User: The target is a cyanobacterial protein annotated as keto-hydroxyglutarate-aldolase/keto-deoxy-phosphogluconate aldolase, possibly just one domain of it. Where does my antibody Fv sit on it?

Target: MSNVQVSICIDDAHLSQIEQIAQKLQSSGMKVTQTLANIGIINGSISSEQLNHIAQIEGVETVERQQTYQLNPPSSHIQ

Starting Fv: VH: EVQLVESGGGLVQPGGSLRLSCAASGFDLSLRPMHWVRQAPGKGLEWVASIFLLRGSTSYADSVKGRFTISADTSKNTAYLQMNSLRAEDTAVYYCARTPKAFAFLGGPSYLFLYWGQGTLVTVSS VL: DIQMTQSPSSLSASVGDRVTITCRASQSIDGELAWYQQKPGKAPKLLIYSDYLLRSGVPSRFSGSRSGTDFTLTISSLQPEDFATYYCQQADGSGIYTFGQGTKVEIK

A model of the two together, with the target as the first chain:
Amino acid sequence: MSNVQVSICIDDAHLSQIEQIAQKLQSSGMKVTQTLANIGIINGSISSEQLNHIAQIEGVETVERQQTYQLNPPSSHIQ
Amino acid sequence: EVQLVESGGGLVQPGGSLRLSCAASGFDLSLRPMHWVRQAPGKGLEWVASIFLLRGSTSYADSVKGRFTISADTSKNTAYLQMNSLRAEDTAVYYCARTPKAFAFLGGPSYLFLYWGQGTLVTVSS
Amino acid sequence: DIQMTQSPSSLSASVGDRVTITCRASQSIDGELAWYQQKPGKAPKLLIYSDYLLRSGVPSRFSGSRSGTDFTLTISSLQPEDFATYYCQQADGSGIYTFGQGTKVEIK
């Protein structure tokens, strides 16, 4: 059992409920470190055993593991 | 509600051209990568093209490179596939698809096709 | 280029059976793998992403796993609504997307 760093992508229909979803993620065992409300992303950490549970929460579009830090600007999809 | 609606399919002769449209609603096209995936009758799925508006980039399958062009009009929230020099093997149902929100601030391209349209049939036949 | 080979190409099974579909990459994949379900006359639907994460609303009888270049989709107890064709899909980091050829699951 180990904690993993994750980014939670919130679907467009639930963007206005992102704070409520963040609270539900916390009560499901996620340590929320950042909420990017404008783009619908919630960052944090959770046990790897809970990933499928939080992926089923209403409004969660995808759960993605954060990658190890890299030099990001050359690979950014912002032009 | 996210919706993708393809249009513009039809019957065309070999060597001809056709432009497909994918009208998007429920999200801002300028913020999401968009893709075309096709399926020949009775066959499997084949990725065709992608446009990544935030990156300003496009990519194409080798089978269509040089003949097809993917584009988008953000003012109409619509993506397009311009198909030139059509061949019989281009006969397929063409789907447009959308990936998840990009993790632009974290890096890495999205690989998932979360939402799909209903498809539009292109038949290339004499 | 990375090729994705699915096996079997088709199978027939009874309701309640455990069904396993395998997808093999021709070389190591840096990215993660997705599984799609497609019913006749319909567009594909995303089922599993990141090798094993279920999309919201997908029943828990579906599961995915990875071992090296082998990826597996399992249906623990096949239901009548699971009649469909299943595809794996990967992206190679260069903006190229590859699907497996599909596995048709028929319910007896």
């Amino acid at each position: 059992m180990s904690n993993v760093q994750v980014s939670i992508c919130i679907d467009d229909a639930h963007l206005s409920q992102i704070e409520q979803i963040a609270q539900k993620l916390q009560s499901s065992g996620m340590k929320v470190t950042q909420t990017l409300a404008n783009i619908g992303i919630i960052n944090g950490s959770i046990s790897s055993e809970q990933l499928n549970h939080i992926a089923q929460i209403e409004g969660v579009e995808t759960v993605e593991r954060q990658q190890t830090y890299q030099l990001n600007p050359p690979s950014s999809h912002i032009q | 509600e996210v919706q993708l609606v393809e249009s513009g399919g039809g019957l065309v002769q070999p060597g001809g051209s056709l432009r497909l449209s994918c009208a998007a609603s429920g999200f801002d096209l300028s913020l999401r990568p968009m893709h075309w995936v096709r399926q020949a009758p009775g066959k499997g799925l084949e990725w065709v093209a992608s446009i990544f508006l935030l990156r300003g980039s496009t990519s194409y399958a080798d089978s269509v490179k040089g003949r097809f062009t993917i584009s988008a009009d953000t003012s109409k929230n619509t993506a397009y596939l311009q198909m030139n020099s059509l061949r019989a093997e281009d006969t397929a149902v063409y789907y447009c698809a959308r990936t998840p929100k990009a993790f632009a601030f974290l890096g890495g391209p999205s690989y998932l096709f979360l939402y799909w349209g209903q498809g539009t049939l292109v038949t290339v036949s004499s | 280029d990375i090729q994705m080979t699915q096996s079997p190409s088709s199978l027939s099974a009874s309701v309640g059976d455990r069904v396993t579909i395998t997808c093999r990459a021709s070389q190591s994949i840096d990215g993660e793998l997705a599984w799609y379900q497609q019913k006749p006359g319909k567009a594909p639907k995303l089922l599993i992403y990141s090798d094993y994460l279920l999309r919201s609303g997908v029943p828990s009888r579906f599961s995915g796993s990875r071992s090296g270049t082998d990826f597996t989709l399992t249906i623990s107890s096949l239901q009548p609504e699971d009649f469909a064709t299943y595809y794996c899909q990967q992206a190679d980091g260069s903006g190229i997307y590859t699907f497996g050829q599909g596995t048709k699951v028929e319910i007896k």

Model: The site spans strands, loops and a helix, mixing hydrophobic and charged side chains. All structures and outcomes here are computed predictions, not measurements. HC and LC mark the binder's heavy and light chains, each numbered sequentially.

User: HC G56 has no steady contact, while LC Y49 rests on target T62 and V63 and hydrogen-bonds to the V63 backbone. After HC G56V/LC Y49S, does the Fv bind more or less avidly?

Model: Less avidly, the prediction suggests, and no reliable pose emerges. Serine probably cannot reach as far as tyrosine, though either substitution could be responsible. The starting design remains the parent.

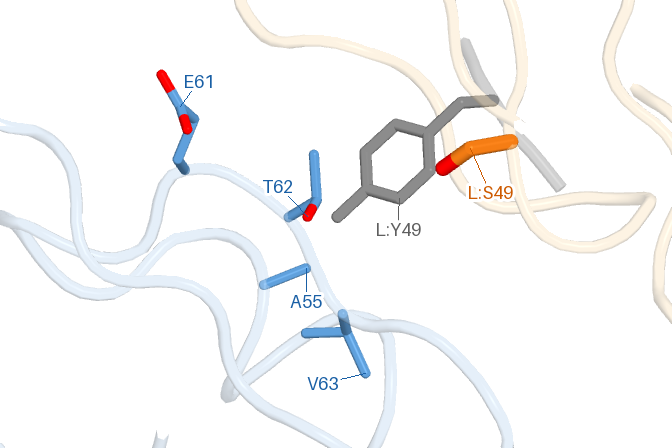
LC Y49S near target A55, E61, T62 and V63, with the old side chain gray, the new one orange and target residues blue. In every panel, a dashed line is a polar contact in that particular model; the text goes by what most predictions agree on, which may be fewer bonds.

User: LC L53 nestles against target L51, N52 and V63. Is the LC L53H variant worth pursuing for binding?

Model: No, it is predicted to bind far worse, and its placement is uncertain. A polar imidazole likely suits this largely hydrophobic patch poorly.

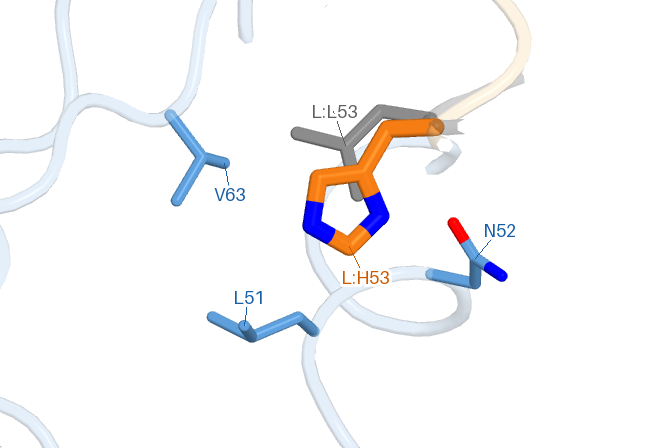
LC L53H beside target L51, N52 and V63.

User: Neither HC L54 nor HC G107 contacts the target consistently. Is binding lost with HC L54I/G107N?

Model: No, predicted binding is preserved. The pose moves, but HC I54 stays free and HC N107 only grazes target Q67, so neither seems to add much. The parent stays.

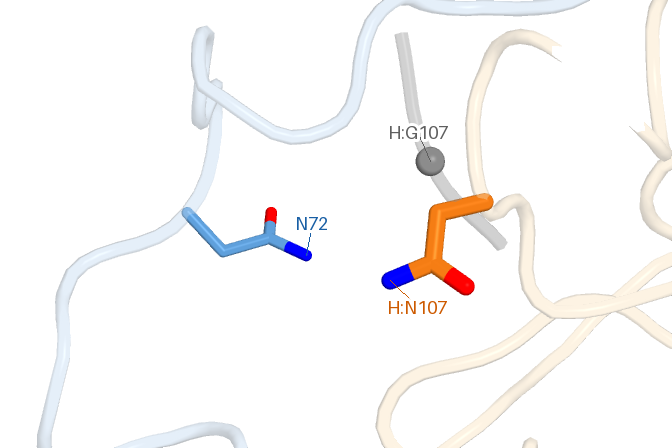
HC G107N with target N72.

User: LC Y52 hydrogen-bonds through its backbone to target N52. If the binder carried LC Y52W, would binding get stronger?

Model: No, it would be expected to stay about the same. Tryptophan leans on target L51, but the backbone bond goes, and in the shifted pose HC F103 leaves target I41. Gains and losses may cancel, and the substitution is dropped.

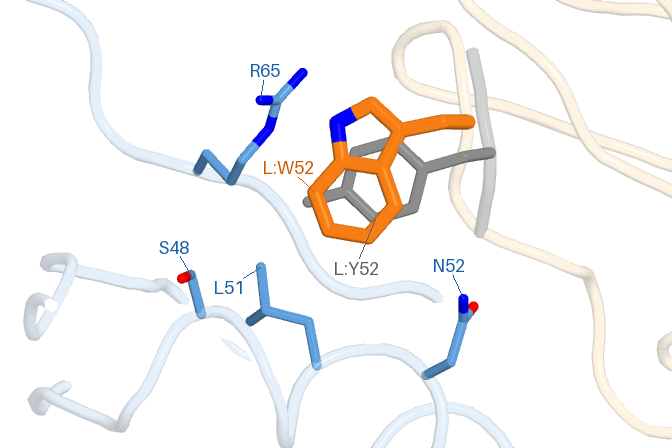
LC Y52W among target S48, L51, N52 and R65.

User: HC G108 has no stable partner, and LC Y49 holds target T62 and V63. After HC G108W/LC Y49H, is binding more or less avid?

Model: Less avid, by prediction, with no dependable pose. The added tryptophan could contribute, but both variants lacking LC Y49 fare worse, suggesting that its ring and far-reaching hydroxyl suit this target strand.

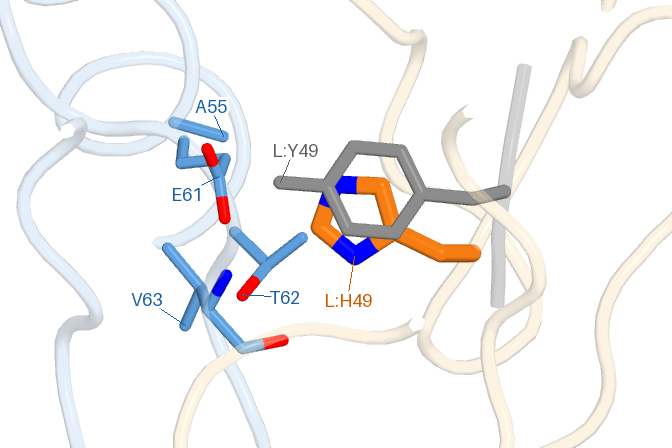
LC Y49H near target A55, E61, T62 and V63.

User: HC F27 brushes target D12, and HC Y115 hydrogen-bonds to target E61. Is HC F27Y/Y115V worth pursuing?

Model: Not for binding, which is computed to be about unchanged. The pose adjusts, HC Y27 still brushes target D12, and HC V115 makes no lasting contact. That hydrogen bond therefore looks dispensable, but the parent is kept.

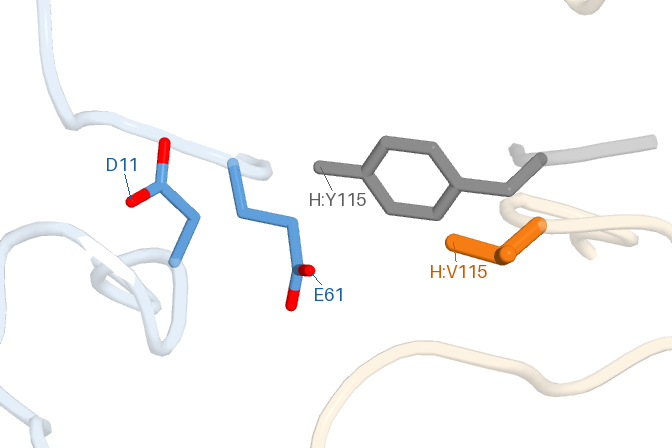
HC Y115V with target D11 and E61.

User: HC R55 skims target H77 and Q79, while LC Y52 has its backbone bond to target N52. Is binding lost with HC R55N/LC Y52D?

Model: No, a gain is predicted, and this variant becomes the parent. In a shifted pose, LC D52 keeps the backbone bond and adds a salt bridge to target R65, while HC N55 has no steady partner. The new charge pair is the likeliest explanation, though the two substitutions are not tested apart.

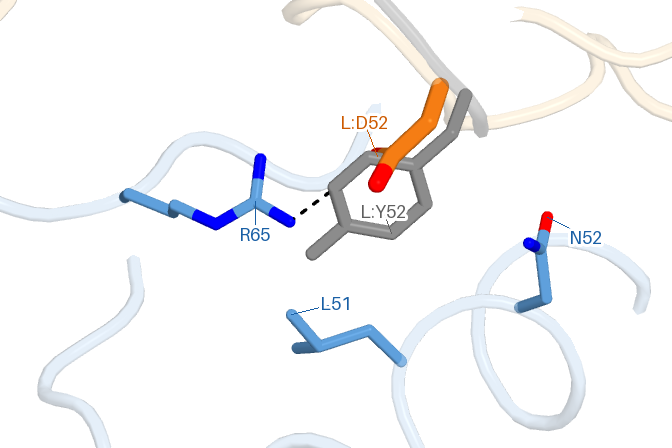
LC Y52D beside target L51, N52 and R65.

User: In this parent, HC K101 lies against target C9, and LC S56 lightly touches target A55, Q56 and V60. Would HC K101R/LC S56W strengthen binding?

Model: Yes, modelled binding gets stronger, and both substitutions carry forward. As the Fv resettles, HC R101 forms a salt bridge with target D12, contacts L15 and hydrogen-bonds to the I39 backbone, while its own backbone bonds to target E61. LC W56 covers target Q56, I57 and E58 and bonds to the Q56 backbone. Arginine offers more hydrogen-bond donors and tryptophan more surface, so either or both may help.

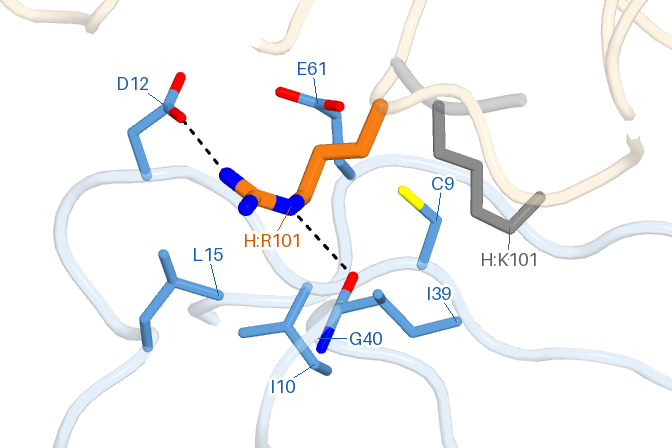
HC K101R among target C9, D12, L15, I39 and E61.

User: HC R101 now engages target D12, L15, I39 and E61. After HC R101F, does the Fv bind more or less avidly?

Model: Less avidly, it seems from the prediction. Phenylalanine meets target I39 and I41 but cannot form the salt bridge. The pose also changes, costing LC backbone bonds to target N52 and Q56. Hydrophobic contact apparently cannot replace arginine's polar interactions.

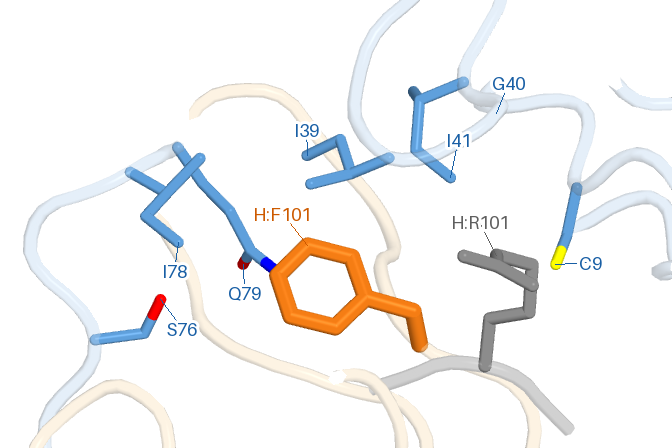
HC R101F near target C9, I39, G40 and I41.

User: HC L112 only just reaches target T62, and HC R101 has those same partners. Is HC R101L/L112M worth pursuing?

Model: No, it is expected to bind worse. HC M112 settles on target T62 and E64, but HC L101 touches only target I39, and LC backbone bonds to the target helix again disappear. Losing arginine is the probable cost, as with phenylalanine.

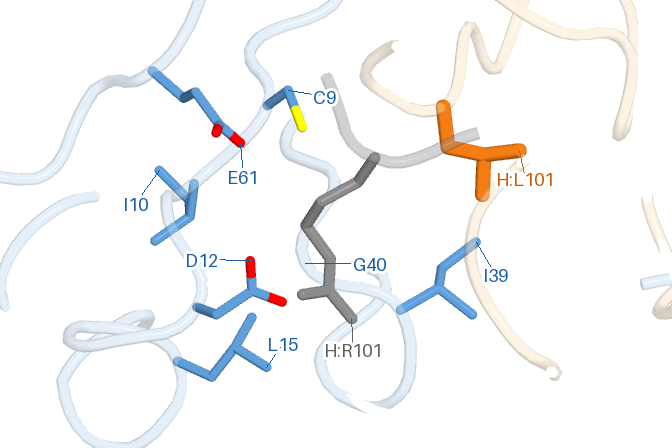
HC R101L among target C9, D12, L15, I39 and E61.

User: HC P109 sits against target E64. Is binding lost with HC P109L?

Model: No, predicted binding improves, making this the parent. HC L109 spans target T62 and E64. In the new pose, the HC A104 backbone bonds to target E64 and LC L54 packs against target N52, although HC R32 loses its salt bridge to target D12. Leucine's reach may help, as may freeing the loop from proline's rigid ring.

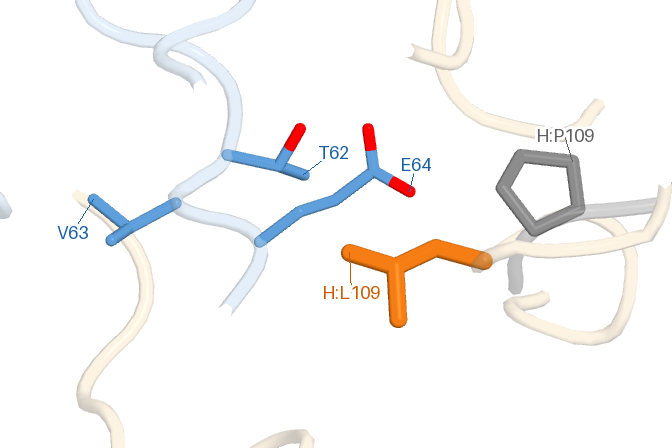
HC P109L with target T62, V63 and E64, the old binder overlaid on the new pose.

User: HC P100 rests on target T62. If the binder carried HC P100L, would binding get stronger?

Model: No, it is predicted to weaken sharply. Leucine touches target C9 as well as T62, but the pose shifts, and neighboring HC R101 loses its bonds to the target I10 and G40 backbones and its packing against D12. This proline probably shapes the loop so that the arginine sits well.

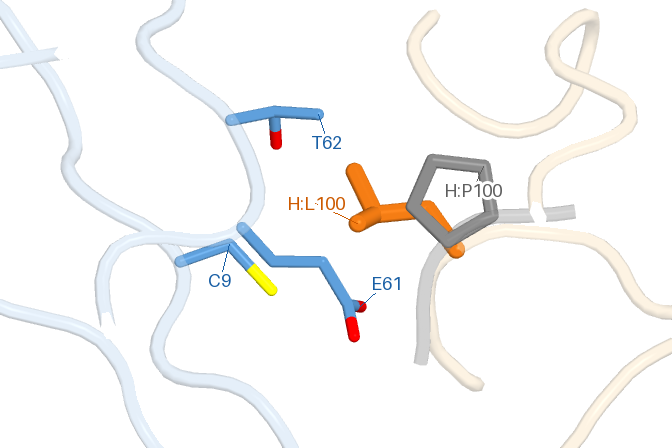
HC P100L beside target C9, E61 and T62.

User: HC F105 lies over target E64 and Q66, and LC D52 pairs with target R65. After HC F105G/LC D52K, is binding more or less avid?

Model: Less avid, as modelled. HC G105 loses those contacts, and LC K52 retains only the backbone bond to target N52. Removing the ring and placing a positive charge near target R65 could each hurt, and their shares cannot be separated.

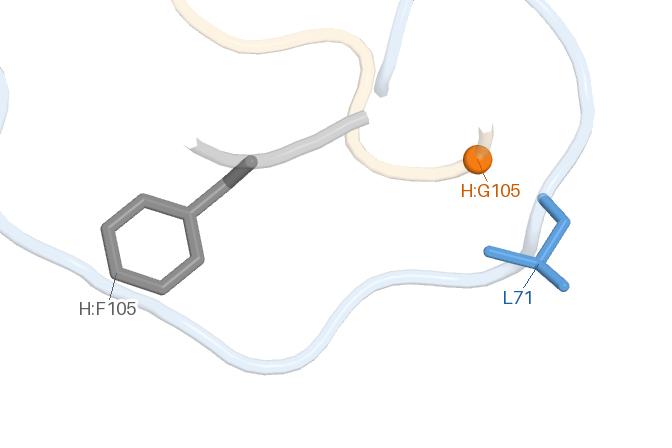
HC F105G with target L71, the old binder superimposed on the new pose.

User: HC A102 touches target I41. Is the HC A102S variant worth pursuing?

Model: No, its computed binding is worse. Serine makes no steady contact, and HC R101 loses its bonds to the target I39 and G40 backbones, despite regaining a salt bridge to D12. A hydroxyl likely suits the hydrophobic neighbor poorly and unsettles the loop.

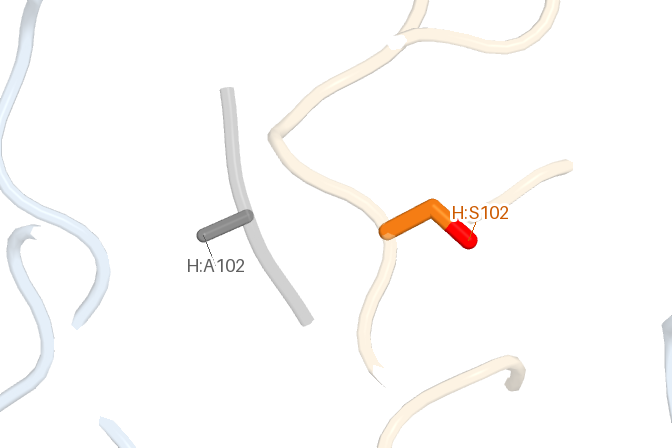
HC A102S, with the old binder overlaid on the new pose and no target residue near enough to draw.

User: HC F52 grazes target H77, and HC F105 covers target E64 and Q66. Is binding lost with HC F52L/F105Y?

Model: No, it is preserved in the prediction. HC Y105 covers the same pair, suggesting that either aromatic ring serves, while HC L52 gives up only a marginal contact. The parent is unchanged.

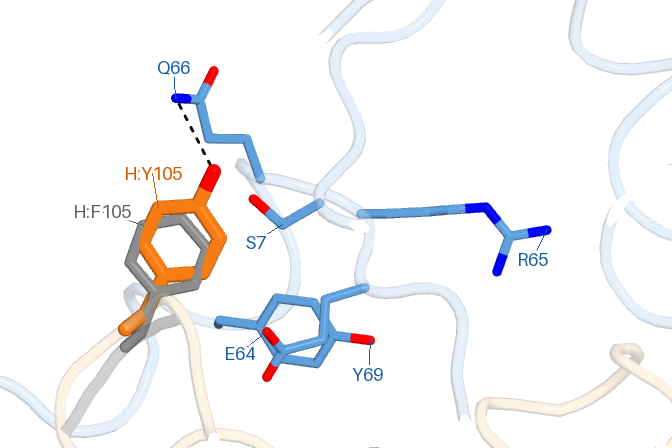
HC F105Y near target S7, E64, R65, Q66 and Y69.

User: LC L53 now fits against target L51, V63 and R65. Would LC L53F strengthen binding?

Model: No, it would be expected to weaken instead. Phenylalanine keeps the same partners, so contacts explain little, although LC L54 stops packing against target N52 and HC F105 gains a backbone bond to target E64. Taken with histidine's result, this suggests the patch prefers leucine's shape to a flat ring.

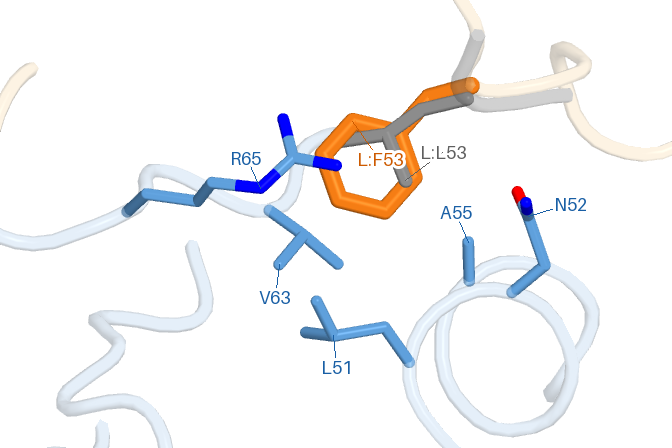
LC L53F among target L51, N52, A55, V63 and R65.

User: HC S110 has no regular contact with the target. After HC S110G, does the Fv bind more or less avidly?

Model: Apparently neither; predicted binding looks unchanged. Glycine also stays clear of the target. Elsewhere, HC F105 reaches target S7 and LC E32 bonds to target Q67, without evident benefit, so the parent stays.

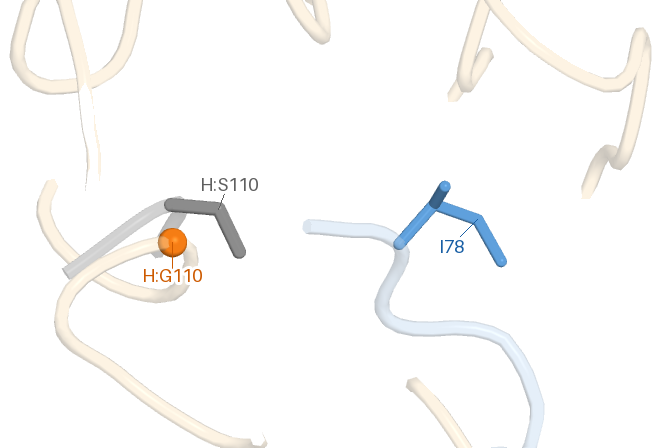
HC S110G with target I78.

User: HC R101 lies against target C9, D12 and L15 and bonds to the I10, I39 and G40 backbones. LC S50 bonds through its backbone to target R65. Is HC R101T/LC S50Q worth pursuing?

Model: No, it is predicted to bind worse. LC Q50 adds packing against target E64 and R65 and a bond to the R65 backbone, but HC T101 only touches target C9 and I41. Losing arginine's network probably outweighs those additions, consistent with its other replacements.

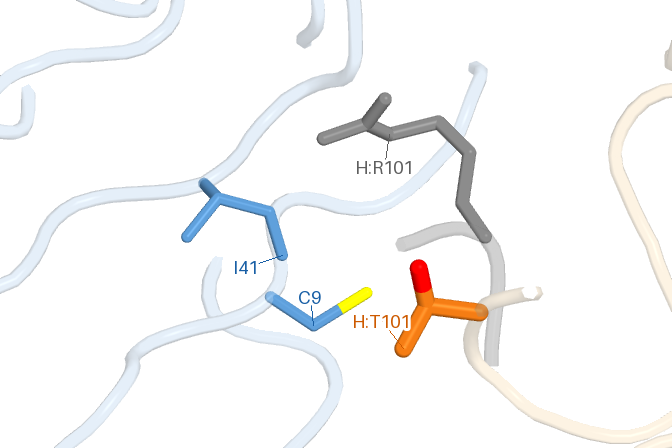
HC R101T with target C9 and I41, the old binder laid over the new pose.

User: Which design comes out best overall?

Model: The one carrying HC R55N/K101R/P109L and LC Y52D/S56W. It is predicted to bind far better than the starting Fv, with a confidently modelled interface.

Final Fv: VH: EVQLVESGGGLVQPGGSLRLSCAASGFDLSLRPMHWVRQAPGKGLEWVASIFLLNGSTSYADSVKGRFTISADTSKNTAYLQMNSLRAEDTAVYYCARTPRAFAFLGGLSYLFLYWGQGTLVTVSS VL: DIQMTQSPSSLSASVGDRVTITCRASQSIDGELAWYQQKPGKAPKLLIYSDDLLRWGVPSRFSGSRSGTDFTLTISSLQPEDFATYYCQQADGSGIYTFGQGTKVEIK

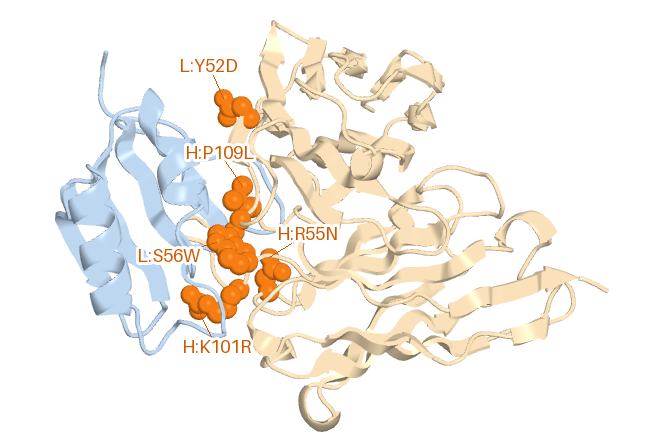
The whole final complex, with the target pale blue, the binder pale orange and side chains that differ from the start as orange spheres.

User: What does this target want from a binder?

Model: The predictions favor an interface carried by CDR-H3 and the region around CDR-L2. In the heavy chain, they favor arginine at HC 101, reaching target D12 and nearby backbone groups, flanked by proline at HC 100 and a small nonpolar alanine at HC 102. Leucine at HC 109 suits target T62 and E64, and either phenylalanine or tyrosine fits at HC 105. HC R98 pairs with target D12 and E61, though no variant tests it.

In the light chain, they favor leucine at LC 53, against target L51 and V63. With less certainty, because the evidence comes from paired substitutions, they also favor tyrosine at LC 49, an acidic residue at LC 52 facing target R65, and tryptophan at LC 56 over target Q56 to E58.

The predictions argue against replacing HC R101 with hydrophobic or short side chains, disturbing its neighbors, or putting a ring at LC 53. Shortening LC Y49 and reversing the charge at LC 52 also look risky. Added packing is not expected to help when it costs the hydrogen bonds around HC R101.